# Design review: a nanobody against the helical face of HPr

The binder covers a patch of the bacterial phosphocarrier protein HPr, here from the Terrabacteria group, made of one side of a helix, the loop after it, and a neighbouring loop leading into another helix. Hydrophobic side chains lie there among polar ones and several lysines.

Target sequence: MEIKIKIIDPIGLHARPASIVVQQASKFKSNIKLIANGKEANLKSIMSIMALGVKTNTEITIIADGNDAKEALEKIKKTMQENKLI

Starting nanobody: DVQLVESGGGLVQPGGSLRLSCAASGFTFRYALLGWFRQAPGKEREFIGAIWPNLGLTYYADSEQGRFTISRDNSKNTLYLQMNSLRPEDTAVYYCAKIKREGELSRFPEKYDYWGQGTLVTVSS

Here is the predicted structure of the unmutated complex.
């Protein structure tokens, strides 16, 4: 199950936004990946996300696999919207 | 061998404070994501919070009401839980735990592969 979204935060997915996303992802049992620029990161690992170097205007794909995958994607997207990351 | 040993539990009156310690060995402490859990009688283990290794960031369960503080001292390979304003419902065995997947944050006990034996905290008049 997946969603595609575009980062609008002026700096990108830096430490503070990454922490917000990781904390939300950690609430779900599904395996959750972030794909950007052909690279993949564990959305529950802040160091993995920051290593991607996601910049503003980057389209990312979030993929969730597990019984709570739908709820996970909905909540992560909502959290990112509320924090103006997308 | 990975070892986690909790200490500092005991009997305390409501409103009191305790500081729990978790002495760690057998792994590179400064690179580990570590967390605190508790288990009250007849209940499942409940996530309290965790601390990231490299950033000093902490994450607390949504139910946490700001009474507990997690910290770490890499020079002593020790994780701490400072508990203030203790209530009878805080009575539980408190565990420290190490995450299975390096750097992954999770509130679920099955994502942690090493556990201490626990330290009992009793809050009672």
């Amino acid at each position: 199950m997946e969603i595609k979204i575009k980062i609008i935060d002026p700096i990108g997915l830096h430490a503070r936004p990454a922490s917000i996303v990781v904390q939300q992802a950690s609430k779900f049992k599904s395996n959750i990946k972030l794909i950007a620029n052909g690279k993949e990161a564990n959305l529950k690992s802040i160091m993995s996300i920051m290593a991607l170097g996601v910049k503003t205007n980057t389209e990312i794909t979030i993929i969730a696999d597990g019984n709570d995958a739908k709820e996970a994607l909905e909540k992560i997207k909502k959290t990112m919207q509320e924090n103006k990351l997308i | 061998d990975v070892q986690l040993v909790e200490s500092g539990g005991g009997l305390v009156q409501p409103g009191g404070s305790l500081r729990l310690s978790c002495a760690a060995s057998g792994f590179t402490f400064r690179y580990a994501l570590l967390g605190w859990f508790r288990q009250a009688p007849g209940k499942e283990r409940e996530f309290i919070g965790a601390i990231w290794p490299n950033l000093g960031l902490t994450y607390y369960a949504d139910s946490e009401q700001g009474r507990f503080t997690i910290s770490r001292d890499n020079s002593k390979n020790t994780l701490y839980l400072q508990m203030n304003s203790l209530r009878p419902e805080d009575t539980a065995v408190y565990y420290c735990a190490k995450i299975k997947r390096e750097g992954e944050l999770s509130r679920f006990p099955e994502k942690y592969d090493y556990w201490g034996q626990g330290t009992l905290v009793t809050v009672s008049s």

Numbering runs sequentially along each chain, not by an antibody scheme. Nothing here is measured: structures and effects on binding are all computed.

In the starting binder's CDR2, Trp52 rests on target Val22 and Ile46, Leu55 on Ile46, and Tyr59 on Gln23. In CDR3, Leu105 lies against the target helix, while Arg107 and Phe108 cover its end and the following loop. Binder Glu104 hydrogen-bonds to target Asn42, and binder Asp62 and Glu110 form salt bridges with target Lys27 and Lys29, respectively.

Each mutant is built from the working design, the best so far, and compared with it. Swaps are always in the binder and are carried forward only where stated.

## The rim around target Ile46

Once Leu55 to Asp and Arg101 to Glu are made, the binder is predicted to grip far more loosely than the working design. Leu55 leans on target Ile46, and Arg101 only grazes target Asn31 and Asn42. The mutant cannot be placed reliably, so its contacts are unknown. A carboxylate beside isoleucine may be costly, but the two swaps are not separated.

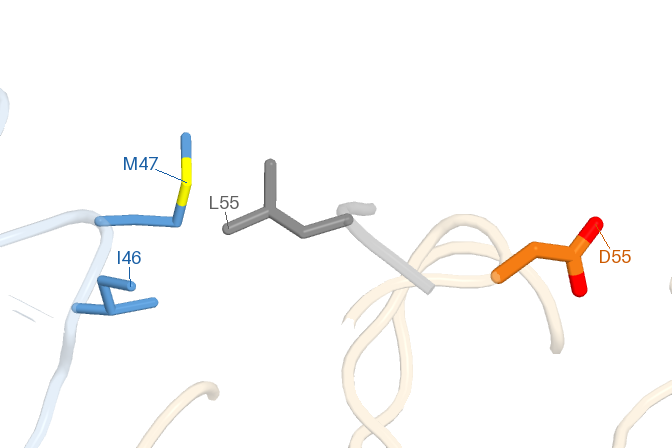
Leu55 to Asp laid onto the earlier pose, with the old side chain gray, the new one orange, and target Ile46 and Met47 blue. Here and below, any dashes link polar atoms that lie close in one sampled model; the text counts only contacts that most of the models share.

The mutant with Leu57 to Trp and Ser106 to Leu shows greatly reduced binding in the model. The old contacts are faint: Leu57 with target Ser19 and Ile46, Ser106 with target Ser26. Both replacements are larger and no dependable pose emerges, which suggests that light contact need not mean spare room.

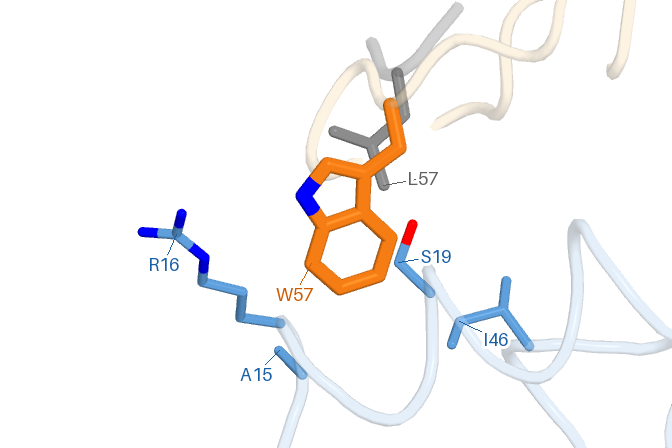
Leu57 to Trp near target Ala15, Arg16, Ser19 and Ile46.

## CDR3 against the helix

Against the working design, Leu105 to Phe loses heavily on predicted affinity. Leucine fits against target Val22, Gln23 and Ser26 while its backbone hydrogen-bonds to that of target Lys44. With phenylalanine, the binder's position becomes uncertain. The rigid ring probably fits this site poorly despite being hydrophobic.

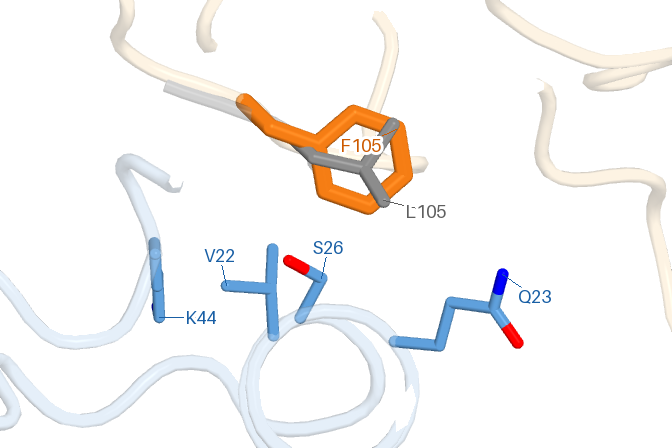
Leu105 to Phe among target Val22, Gln23, Ser26 and Lys44.

Assuming the binder acquires Leu105 to Ile and Glu110 to Asp, the complex is expected to be much less stable. Isoleucine branches closer to the backbone than leucine, and aspartate has less reach toward target Lys29 than the glutamate bridging to it. Either could matter, and there is no trustworthy pose to distinguish them.

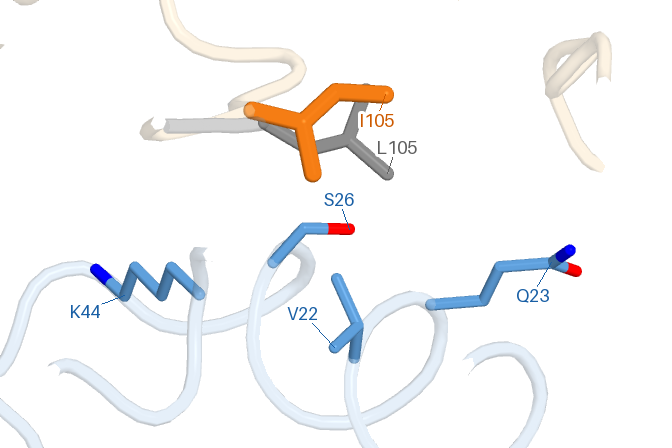
Leu105 to Ile among target Val22, Gln23, Ser26 and Lys44.

## The aromatic contacts

For Tyr59 to Thr with Phe108 to Gln, the computed verdict is strongly detrimental. Tyr59 covers target Gln23, and Phe108 spans target Lys27, Phe28 and Lys29. The mutant finds no convincing placement, plausibly because smaller polar side chains cannot replace the packing surface of the rings.

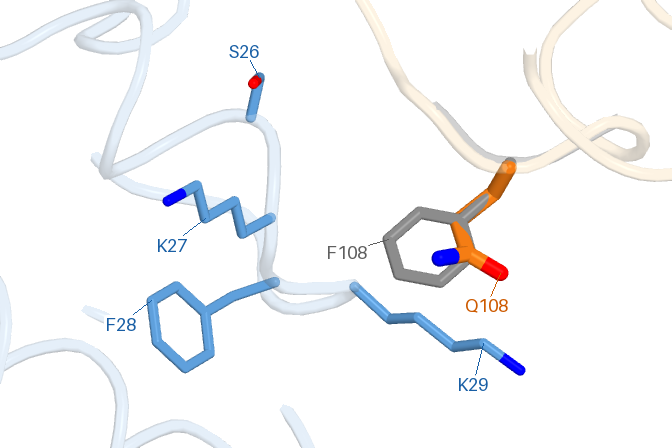
Phe108 to Gln laid onto the earlier pose, beside target Lys27, Phe28 and Lys29.

If Trp52 to Tyr with Tyr59 to Arg is tested, it is predicted to come out far behind the working design. The pair shrinks the ring over target Val22 and Ile46 and puts a flexible cation beside target Gln23. Without a reliable pose, the contacts cannot explain the loss.

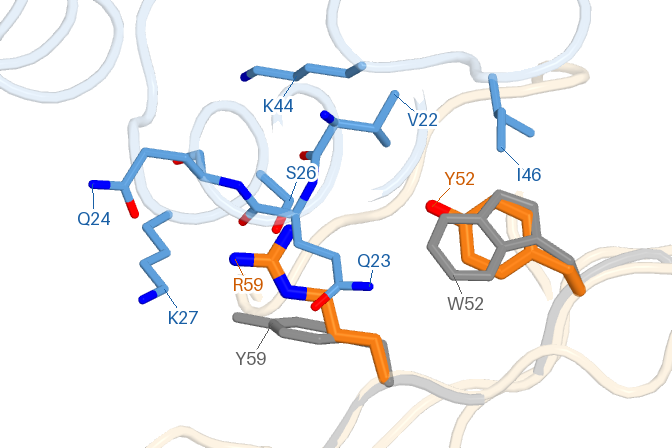
Trp52 to Tyr and Tyr59 to Arg laid onto the earlier pose, near target Val22, Gln23, Lys27 and Ile46.

## The helix end and nearby lysines

With Ser106 to His in place, the binder is expected to hold the target more loosely than the working design does. Serine just brushes target Ser26, and the histidine mutant has no well-defined placement. A ring may crowd this turn of CDR3.

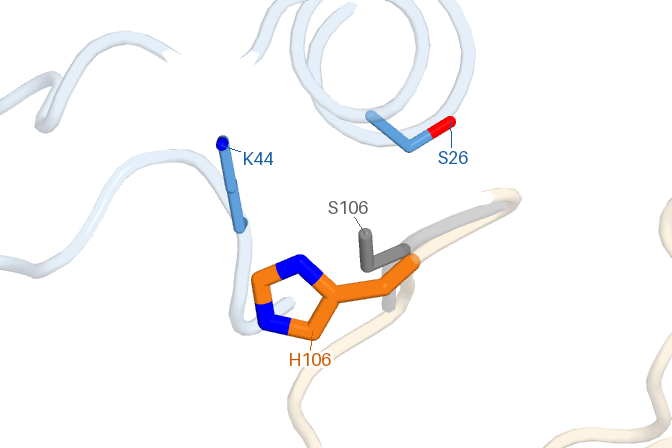
Ser106 to His near target Ser26 and Lys44.

The mutant with Arg101 to Glu and Arg107 to Val shows improved predicted binding and becomes the working design. Where Arg107 rests only on target Lys27, Val107 also lies against target Ser26 and makes a backbone-to-backbone hydrogen bond with it. Glu101 scarcely reaches target Asn42. Closer seating of the loop and less positive charge near the target's lysines are both plausible causes. Glu101 also appears in the first mutant, so suspicion there shifts toward Asp55.

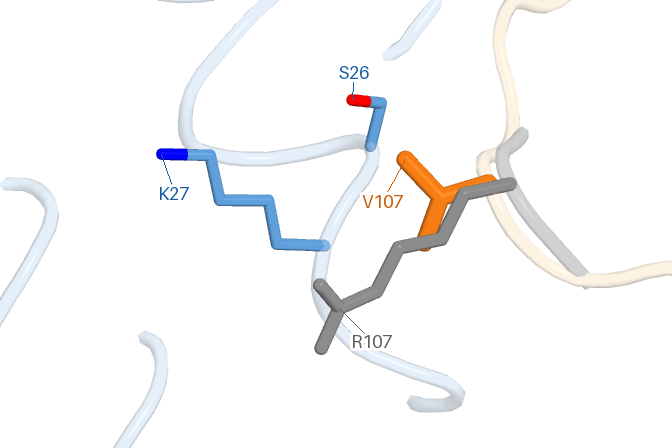
Arg107 to Val beside target Ser26 and Lys27.

Against this working design, Val107 to Ser with Lys111 to Gln loses by a wide margin on modelled affinity. Ser107 keeps the backbone bond and adds a hydrogen bond to the backbone of target Ser26, but gives up valine's packing. Gln111 removes a like charge near target Lys44 and makes no lasting contact. Lost packing may outweigh both apparent gains, though neither swap is tested alone.

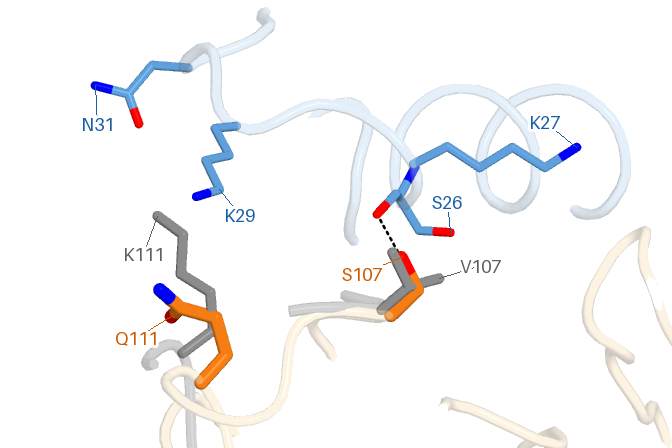
Val107 to Ser and Lys111 to Gln, with target Ser26, Lys27, Lys29 and Asn31.

## The patch at target Val22 and Ile46

Assuming the binder takes on Trp52 to Gln and Lys111 to Arg, the complex is predicted to be more stable, and both swaps are kept. Gln52 only skims target Ser19, Val22 and Ile46, losing tryptophan's packing. Arg111 remains near the like charge of target Lys44 but gains a hydrogen bond to the backbone of target Lys29. The benefit could come from that bond or from removing an awkwardly large ring.

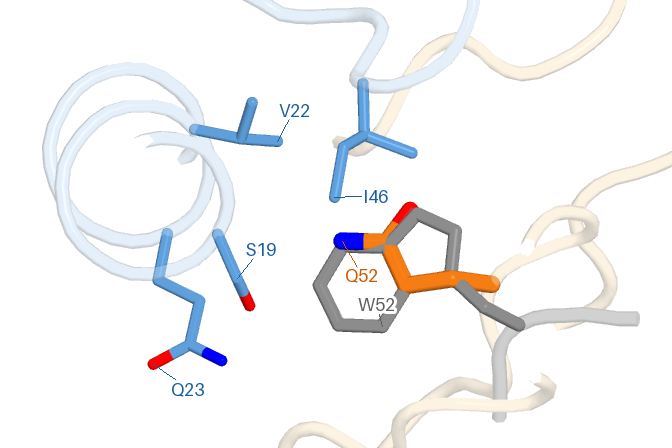
Trp52 to Gln over target Ser19, Val22, Gln23 and Ile46.

For Gln52 to Phe, the computed verdict is strongly beneficial, and the swap joins the working design. Glancing contact becomes firm packing on target Ser19, Val22, Gln23 and Ile46. Binder Pro53 also settles on Ile46, and binder Glu101 now packs against and hydrogen-bonds to target Asn42. A nonpolar ring of this size appears to fill the patch and help seat both loops.

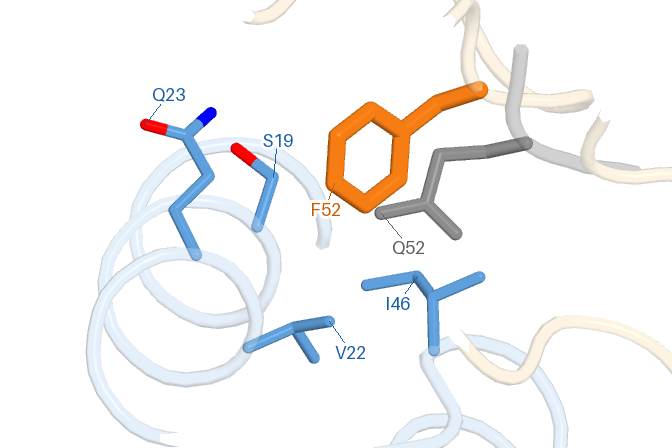
Gln52 to Phe over target Ser19, Val22, Gln23 and Ile46.

## Around target Gln23

If Tyr59 to Phe with Glu101 to Ala is tested, it is expected to fall behind the working design. Phe59 still covers target Gln23 and also reaches Lys27, but Ala101 loses the hold on target Asn42. Binder Leu55 gains contact with target Ala15 and Arg16, while binder Glu104 and Leu105 lose packing on target Ser45 and Gln23, respectively. The missing Asn42 bond is a plausible cost, though the tyrosine hydroxyl may matter too.

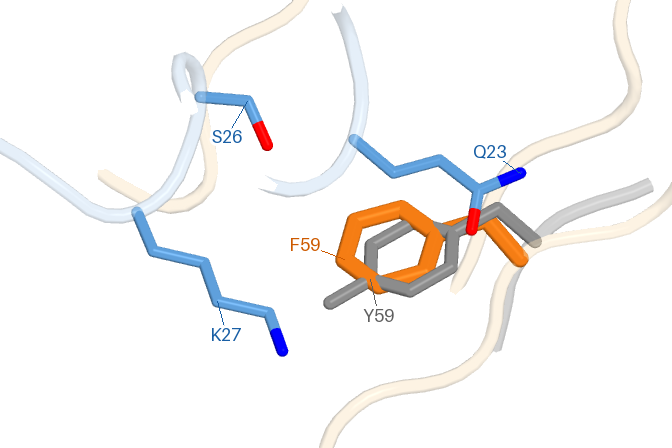
Tyr59 to Phe beside target Gln23, Ser26 and Lys27.

Once Tyr59 to Arg and Val107 to Ile are made, the modelled grip is looser than the working design's. Arg59 stays against target Gln23 and adds hydrogen bonds to it and to Ser19, while Ile107 reproduces valine's contacts. Binder Leu105, however, again slips off Gln23. The new bonds, which compete with water, may not repay that loss.

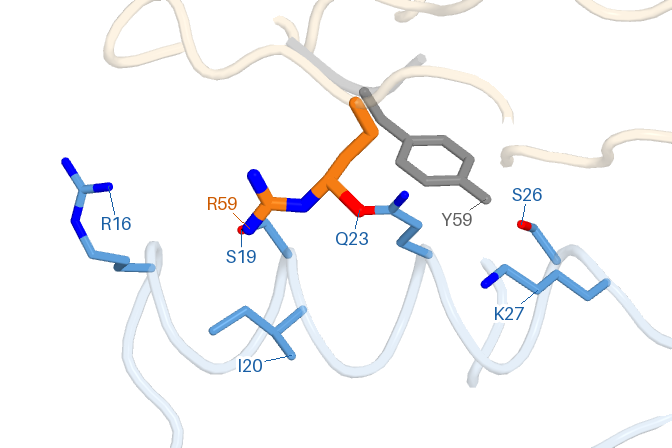
Tyr59 to Arg along the target helix, including Ser19, Gln23 and Lys27.

## The CDR3 turn over target Ser26

The mutant with Leu105 to His and Val107 to Thr shows sharply reduced predicted binding. Thr107 retains valine's contacts. His105 keeps the backbone bond to target Lys44 but packs only against target Val22. Binder Glu101 lets go of target Asn42 and binder Glu102 loses its backbone bond to target Ser45, although binder Leu55 regains target Ile46. These changes point toward histidine unsettling the loop, without isolating it.

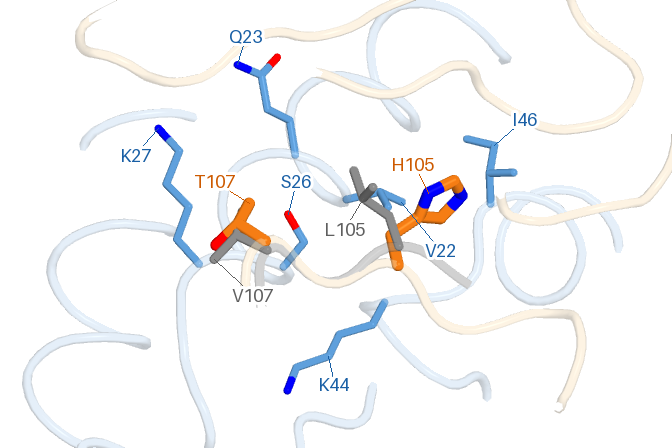
Leu105 to His and Val107 to Thr, with target Val22, Gln23, Ser26, Lys27 and Lys44.

Against the working design, Leu57 to Phe with Val107 to Tyr loses on computed affinity. Leu57 by now rests on target Arg16, and phenylalanine extends that contact to Ala15. Tyr107 keeps the backbone bond and the contact with target Lys27 but no longer packs against target Ser26, and binder Leu105 loses target Gln23. Extra contact at the rim seems a poor trade for central packing.

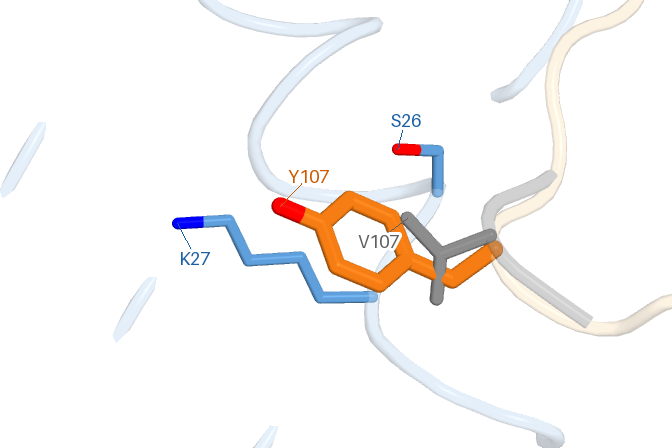
Val107 to Tyr beside target Ser26 and Lys27.

Assuming the binder acquires Ser106 to Glu, the predicted complex is far less stable. In place of serine's light touch on target Ser26, glutamate lies against target Lys44 and forms a salt bridge with it. These contacts do not explain the loss. Together with the leucine and histidine mutants, the result suggests that this turn needs a small residue.

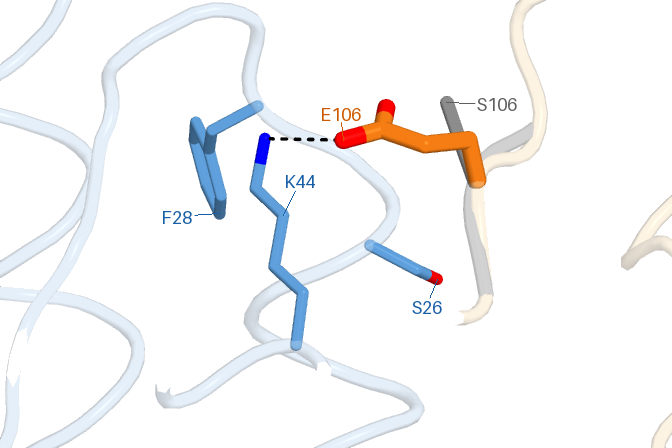
Ser106 to Glu near target Ser26, Phe28 and Lys44.

## The whole interface

The best design overall is the one reached with Gln52 to Phe. Relative to the start it carries Trp52 to Phe, Arg101 to Glu, Arg107 to Val and Lys111 to Arg, and it is predicted to bind far better.

Final sequence: DVQLVESGGGLVQPGGSLRLSCAASGFTFRYALLGWFRQAPGKEREFIGAIFPNLGLTYYADSEQGRFTISRDNSKNTLYLQMNSLRPEDTAVYYCAKIKEEGELSVFPERYDYWGQGTLVTVSS

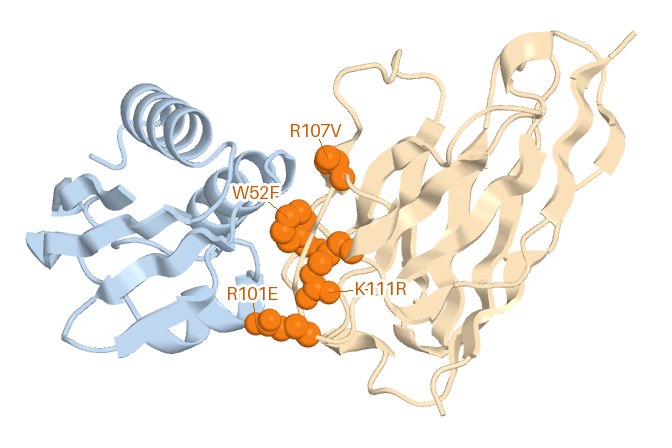
The final complex, with the target pale blue, the binder pale orange, and side chains that differ from the start as orange spheres.

The predictions favor closely fitted hydrophobic side chains at the binder's centre: Phe52 over target Val22 and Ile46, Leu105 against the helix, and compact Val107 on target Ser26 and Lys27, with a small Ser106 between the last two. Single swaps support the choices at 52, 105 and 106, while the case for valine rests on paired swaps. In this arrangement the CDR3 backbone hydrogen-bonds to target Ser26, Lys44, Ser45 and Ile46.

Around that centre, the favored binder keeps aromatic Tyr59 and Phe108, offers Glu101 and Glu104 to target Asn42, and pairs Asp62 and Glu110 with target Lys27 and Lys29. None of these is tested alone, nor is Arg111. The predictions argue against enlarging binder position 106, reshaping Leu105 and, less certainly, placing an acid at 55. They also discourage accepting a new hydrogen bond or rim contact at the expense of packing on the target helix.